# A nanobody against a ParB/Sulfiredoxin domain-containing protein

The starting design is a nanobody set against a ParB/Sulfiredoxin domain-containing protein from leotiomyceta.

Target: MTPKEPYLLGLVRIRLANLKPDPMKHIQTAKVDQLVEGFRKFGCGNDINKHAIPALMDRASFRDALAQAGIQSFSLCDVEEGSQLLSLPDTEKLAILYGEHRLEAARRHLPADNRWWLVKVYDRSRFNKIHENQTW

Starting nanobody: QVQLQESGGGLVQPGGSLRLSCAASGTIYDIEGMGWYRQAPGKERELVASIFGRYLTAYAESVEGRFTISRDNVKNTLYLQMNSLKPEDTAMYYCRDEETESWGQGTQVTVSS

Backbone model:
Amino acid sequence: MTPKEPYLLGLVRIRLANLKPDPMKHIQTAKVDQLVEGFRKFGCGNDINKHAIPALMDRASFRDALAQAGIQSFSLCDVEEGSQLLSLPDTEKLAILYGEHRLEAARRHLPADNRWWLVKVYDRSRFNKIHENQTW
Amino acid sequence: QVQLQESGGGLVQPGGSLRLSCAASGTIYDIEGMGWYRQAPGKERELVASIFGRYLTAYAESVEGRFTISRDNVKNTLYLQMNSLKPEDTAMYYCRDEETESWGQGTQVTVSS
């Protein structure tokens, strides 16, 4: 079943260098160590849809990146089409919605020439922080 | 493996309110993202609201300002407060764990004029 997600822009492979963890997220070293060991024993599954990391990107920037890569946007929402690597400038950072421990473990595990993860790219403009006494 | 059970649906008049609940069991404190979806007869299931972590939310335009998603991590419960209900909101409502892609069984909301 493929639900309609109006703020989901696509499903693509993105290099880890273009992903930005939440700076307020506390990273537990023990959790990262467990993930790295699991990746070593069983594989990391960086291309599996269940393991995709959700991240935010400006809609126009995503559209421009797809156009430069020649990738048709309608094919990015299907499970079979999450195989495309979207090359982004080094300065482009996508804030991830979760998966900080997985991202750190992947950075340690994956070889330098193949460091990417499958990412669900969401429209940044559709997300809001619930108000508290702290800002994001 | 997470198990999800929705409740709180029912029949209401236009302009009324309902609060849906989704009780989660299993690996609860590892749930980083949750969503509410709805499906009207003959339509695709569509995302209504998402919450990631404790405080980052997104809403479908059709419900923005009327619906509020929240969660209680102590009770491991996801909520959807639905105000100013319209006949167009009539649907089966489902909660989903976005990471495992697990679904609940659904709870019916009917708004009849």
């Amino acid at each position: 079943m493929t639900p309609k997600e109006p703020y989901l822009l696509g499903l693509v492979r993105i290099r880890l260098a273009n992903l930005k963890p939440d700076p307020m997220k506390h990273i537990q070293t023990a959790k990262v160590d467990q993930l790295v060991e699991g990746f070593r024993k069983f594989g990391c599954g960086n291309d599996i849809n269940k393991h995709a990391i959700p991240a935010l990107m400006d809609r126009a920037s995503f559209r421009d990146a797809l156009a430069q890569a020649g990738i048709q946007s309608f094919s990015l929402c299907d499970v079979e089409e999450g195989s495309q690597l979207l090359s982004l400038p080094d300065t482009e950072k996508l804030a991830i919605l979760y998966g900080e421990h997985r991202l750190e473990a992947a950075r340690r595990h994956l070889p330098a020439d193949n460091r990417w993860w499958l990412v669900k790219v969401y429209d940044r403009s559709r997300f809001n922080k619930i108000h508290e006494n702290q800002t994001w | 493996q997470v198990q999800l059970q929705e409740s709180g649906g029912g029949l209401v008049q236009p302009g009324g309110s309902l609060r849906l609940s989704c009780a989660a069991s299993g690996t609860i404190y590892d749930i980083e993202g949750m969503g509410w979806y709805r499906q009207a007869p003959g339509k695709e299931r569509e995302l209504v609201a998402s919450i990631f972590g404790r405080y980052l939310t997104a809403y479908a335009e059709s419900v923005e300002g009327r619906f509020t998603i929240s969660r209680d991590n102590v009770k491991n419960t996801l909520y959807l407060q639905m105000n100013s209900l319209k006949p167009e909101d009539t649907a089966m409502y489902y909660c989903r764990d976005e990471e495992t892609e697990s679904w609940g069984q659904g709870t019916q909301v009917t708004v009849s004029s």

Numbering runs sequentially along each chain, not by an antibody scheme. The complexes are modeled, and every binding outcome is a prediction drawn from them, not a measurement.

The binder's CDR2 runs along target residues 126–130, making backbone hydrogen bonds, while its framework meets the target's N-terminal loop. Binder E32, R96, E99 and E101 form salt bridges with target K25, E5, R102 and K120, respectively. Each candidate is built on, and compared with, the template: the best design so far.

## CDR3 and the N-terminal loop

Binder R96 forms a salt bridge with target E5 and lies near the like charge of K120. R96I is a predicted loss for binding. The candidate finds no reliable pose, possibly because isoleucine cannot pair with E5.

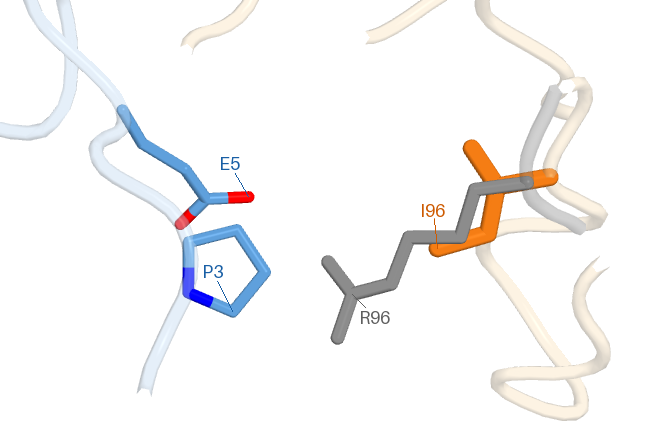
R96I near target P3 and E5, with the old side chain gray, the new one orange and target residues blue. Throughout, dashed lines are the polar contacts of just the one model drawn; only those that persist from model to model count as bonds in the text.

## CDR2 and its surroundings

The next candidate is Y55H+L56W. Binder Y55 rests on target K129 and shares a backbone hydrogen bond with I130, while binder L56 touches F127, N128 and K129. In this variant, the predicted interaction is strengthened, and it becomes the template. H55 keeps the tyrosine's contacts and adds packing on I130. W56 additionally reaches the target's L56, L97 and R124. The broad indole plausibly covers this partly hydrophobic patch better, though the two mutations cannot be credited separately.

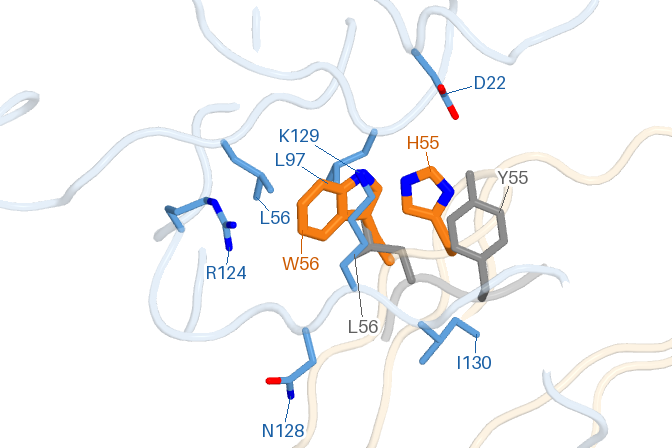
Y55H+L56W with target D22, L56, L97, R124, N128, K129 and I130.

W56D+A58I replaces that tryptophan and the alanine touching target Y7 and F127. When the pair enters the template, predicted binding declines steeply. No dependable pose emerges. A charged aspartate among leucines and phenylalanine is a likely cost, but the branched isoleucine may also fit poorly.

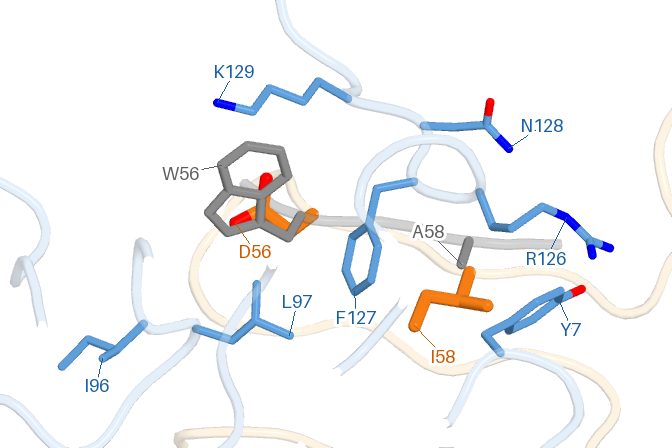
W56D+A58I with target Y7, L97, F127, N128 and K129.

A58W changes the same alanine, beside target Y7 and F127, on its own. Against the template, it is predicted to bind better and is carried forward. W58 keeps both neighbors and adds P6 and R126, probably because a flat ring can span the N-terminal loop and the F127 segment. Binder F52 gains contact with target Y122, while binder Y59 loses its hydrogen bond to R126.

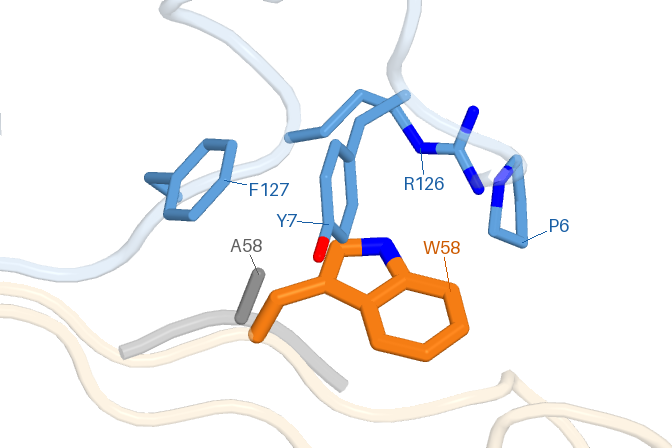
A58W with target P6, Y7, R126 and F127.

In F52T+R96Y, the outgoing phenylalanine packs against target L97, Y98, Y122 and F127, and the arginine now hydrogen-bonds to T2. I'd call this a heavy loser for predicted binding. The model cannot place it with confidence. Threonine would leave much of the aromatic cluster uncovered, although the loss of R96 may contribute too.

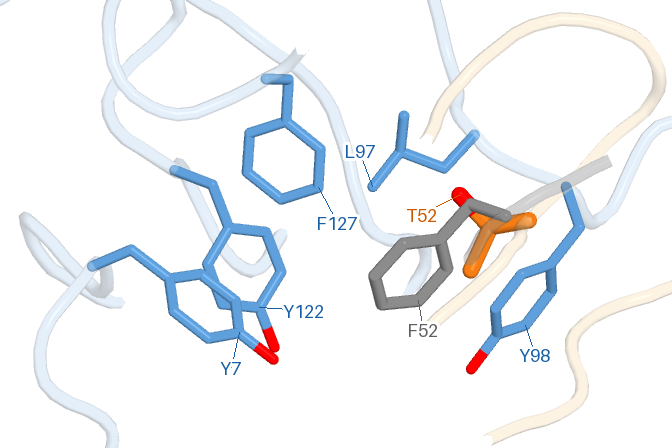
F52T with target Y7, L97, Y98, Y122 and F127.

G53V+W58D alters a glycine that only grazes target L97 and the tryptophan lying on P6, Y7, R126 and F127. The pair greatly weakens modeled binding. Again no pose is convincing. Aspartate would give up the ring's packing, and valine may crowd the CDR2 turn; either could be responsible.

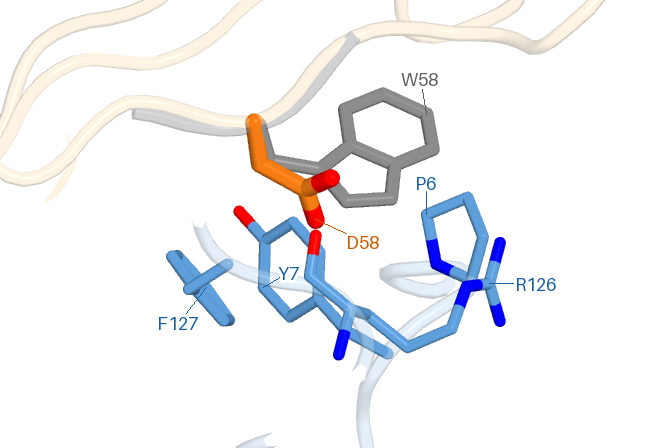
W58D, laid onto the earlier design's pose, with target P6, Y7, R126 and F127.

Binder T57 makes a backbone hydrogen bond with target N128 and leans on I130. T57V is a predicted gain for binding and joins the template. Valine retains both contacts and also packs on N128. Exchanging a hydroxyl for a methyl probably suits the neighboring isoleucine while preserving the compact, branched shape that favors a strand.

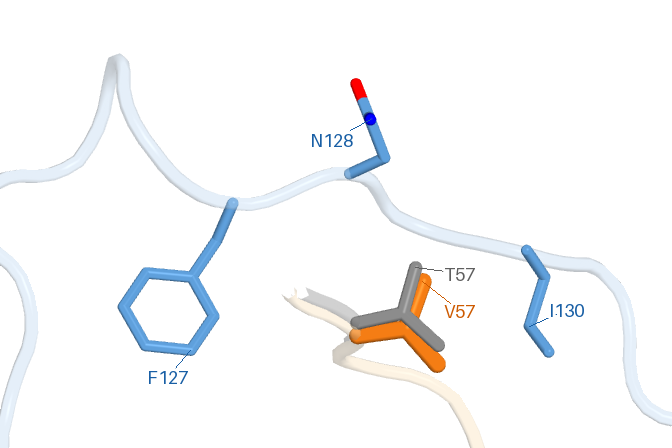
T57V with target F127, N128 and I130.

H55Q removes a ring that rests on target K129 and I130 and whose backbone bonds to I130. In this variant, the modeled interaction is much weakened. Glutamine keeps the backbone bond but trades the packing for contact with D22, and the binder's S50–Y7 and F52–Y122 contacts with the target disappear. Since tyrosine and histidine both lie against K129, a ring seems to matter here.

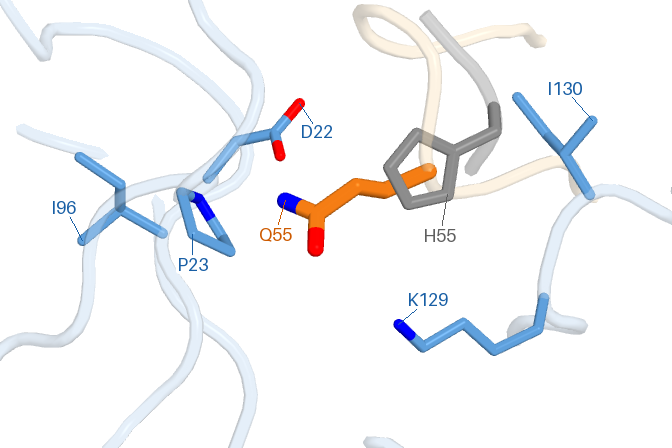
H55Q with target D22, P23, K129 and I130.

## CDR1 and the charged rim

I28F+Y29T+D30S changes a stretch of CDR1. Binder I28 and Y29 have no lasting target contact, and D30 has a salt bridge to K31 that comes and goes between templates. With these mutations, predicted binding improves, so all are kept. None of the new residues touches the target consistently, and binder W56 loses contact with N128. The contacts do not explain the gain; an effect on loop shape is only a guess.

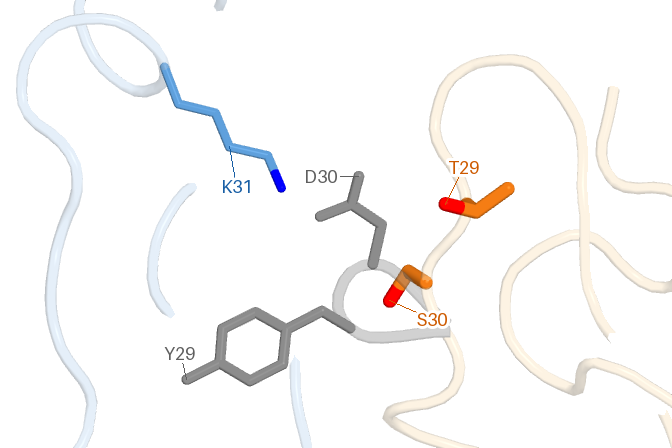
Y29T and D30S near target K31.

R54N+V57R+E99R involves separate sites. Binder R54 pairs with target D22 and touches M24, V57 lies along N128 and I130, and E99 pairs with R102 while resting on Y98. The candidate is predicted to be far worse than the template. N54 makes no stable contact, R57 loses packing on N128, and R99 keeps only Y98. The backbone bond from binder G53 to target L97 also goes. Losing both salt bridges is a plausible cause, though no mutation is isolated.

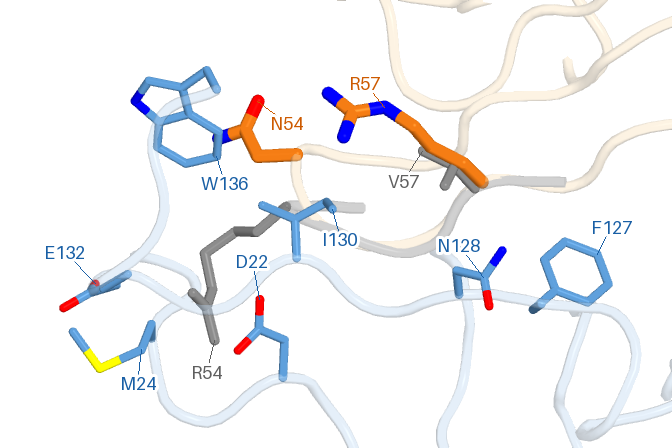
R54N and V57R with target D22, M24, N128 and I130.

Binder E32 forms a salt bridge with target K25 but sits near the like charge of E100. I'd call E32Y neutral for predicted binding, and the template stays unchanged. Tyrosine packs on K25 and W136, and binder R54 also reaches W136. New packing and relief from repulsion may roughly offset the lost salt bridge.

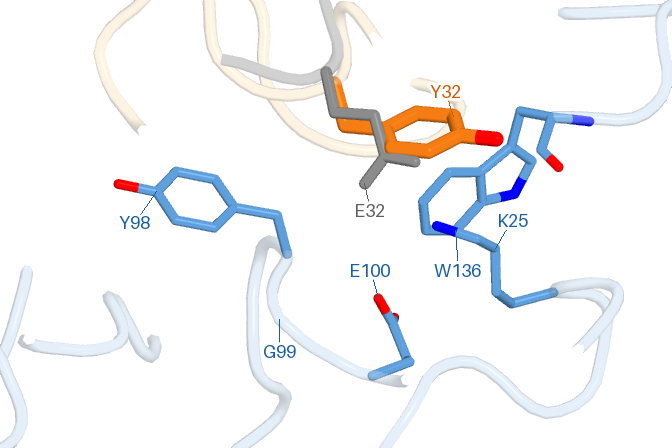
E32Y with target K25, Y98, E100 and W136.

## The CDR2 backbone and the aromatic cluster

V57W replaces the valine that packs on target N128 and I130 and bonds to the N128 backbone. This mutation sharply weakens expected binding. Tryptophan retains those contacts, but the binder shifts, losing its G53 backbone bond to target L97 and its H55 packing on K129. The bulk probably fits only by displacing the loop.

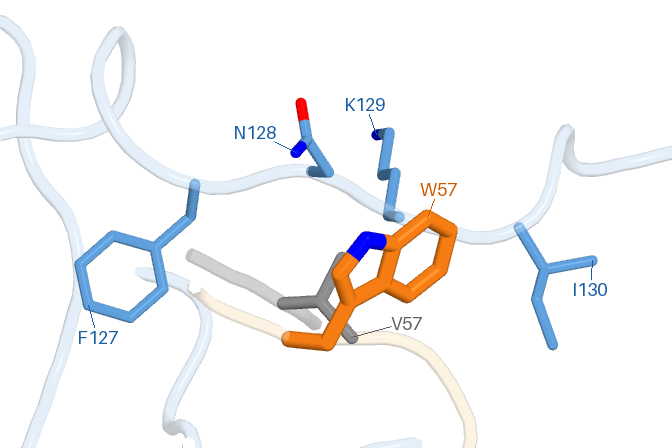
V57W with target F127, N128, K129 and I130.

In this template, binder G53 makes a backbone hydrogen bond with target L97. G53S is a large predicted loss for binding. Serine keeps that bond and adds others to the L97 backbone and E100, yet binder F52 loses Y122. The extra bonds would not suggest such a drop. Perhaps the turn needs glycine's flexibility, or any side chain disturbs the neighboring packing.

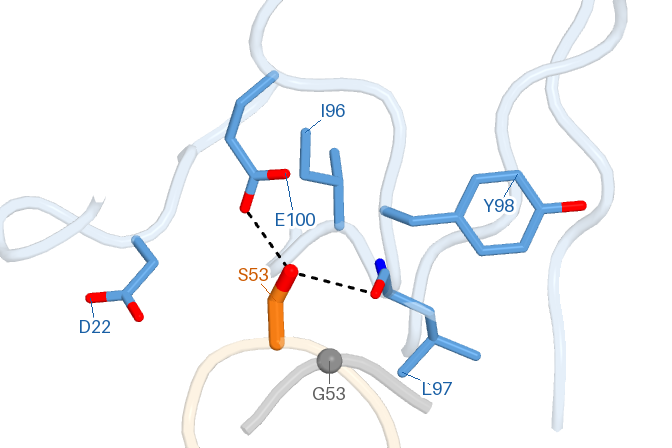
G53S with target D22, L97, Y98 and E100.

G33H+F52Y changes a glycine that just brushes target Y98 and the phenylalanine set among L97, Y98, Y122 and F127. In this variant, the computed interaction is severely weakened. H33 packs on Y98, and Y52 keeps the cluster while adding hydrogen bonds to E5 and Y7. However, binder S50 loses its bond to Y7 and G53 loses its bond to L97. The added bulk at either position may push the loop out of place.

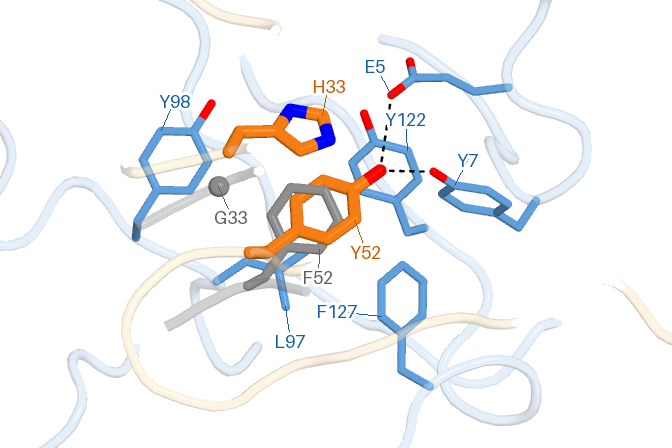
G33H+F52Y with target E5, Y7, L97, Y98, Y122 and F127.

G33N+S50D+F52N alters the same glycine and phenylalanine, along with the serine that touches and hydrogen-bonds to target Y7. When these enter the template, predicted binding falls steeply. No credible pose remains. Polar and charged groups probably suit this aromatic surface poorly, but their separate effects are unknown.

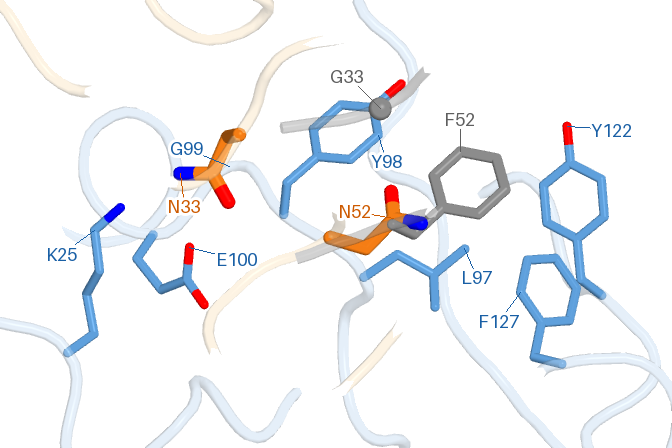
G33N and F52N with target K25, L97, Y98, Y122 and F127.

## What the target favors

The best design carries I28F+Y29T+D30S+Y55H+L56W+T57V+A58W. It has a confidently modeled interface and is predicted to bind far better than the start.

Final nanobody: QVQLQESGGGLVQPGGSLRLSCAASGTFTSIEGMGWYRQAPGKERELVASIFGRHWVWYAESVEGRFTISRDNVKNTLYLQMNSLKPEDTAMYYCRDEETESWGQGTQVTVSS

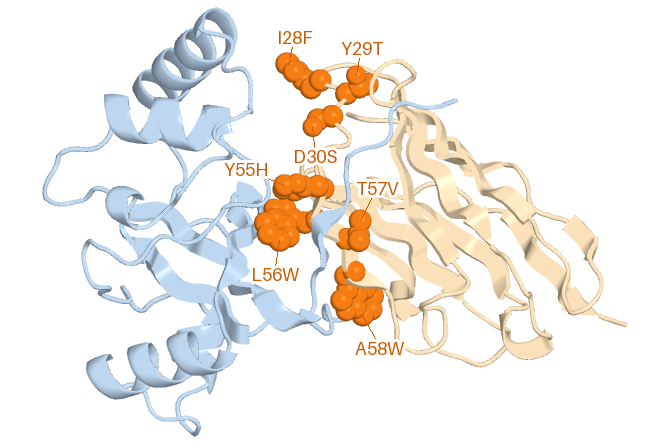
The whole final complex, with the target pale blue, the binder pale orange and side chains that differ from the start as orange spheres.

The predictions favor an interface carried by CDR2, with backbone bonds from binder positions 53, 55 and 57 to target L97, I130 and N128. Around those bonds they favor rings: phenylalanine at 52 in the L97/Y98/Y122/F127 cluster, histidine at 55 against K129, tryptophan at 56 reaching the target's L56 and L97, and tryptophan at 58 spanning P6, Y7, R126 and F127. Position 57 does best with a compact hydrophobic valine, and 53 with glycine.

Binder G33, S50 and the salt bridges from R54 to target D22 and E99 to target R102 look worth keeping, though they were changed only in combinations. Position 32 accepts glutamate or tyrosine, and the altered CDR1 is favored for reasons the contacts leave open.

The predictions argue against bulk at 57, a side chain at 53, glutamine at 55 and, in the starting design, isoleucine at 96. Combinations that put small polar or acidic residues at 52, 56 or 58 also fare poorly. Extra hydrogen bonds are no guarantee of better predicted binding when the existing CDR2 contacts suffer.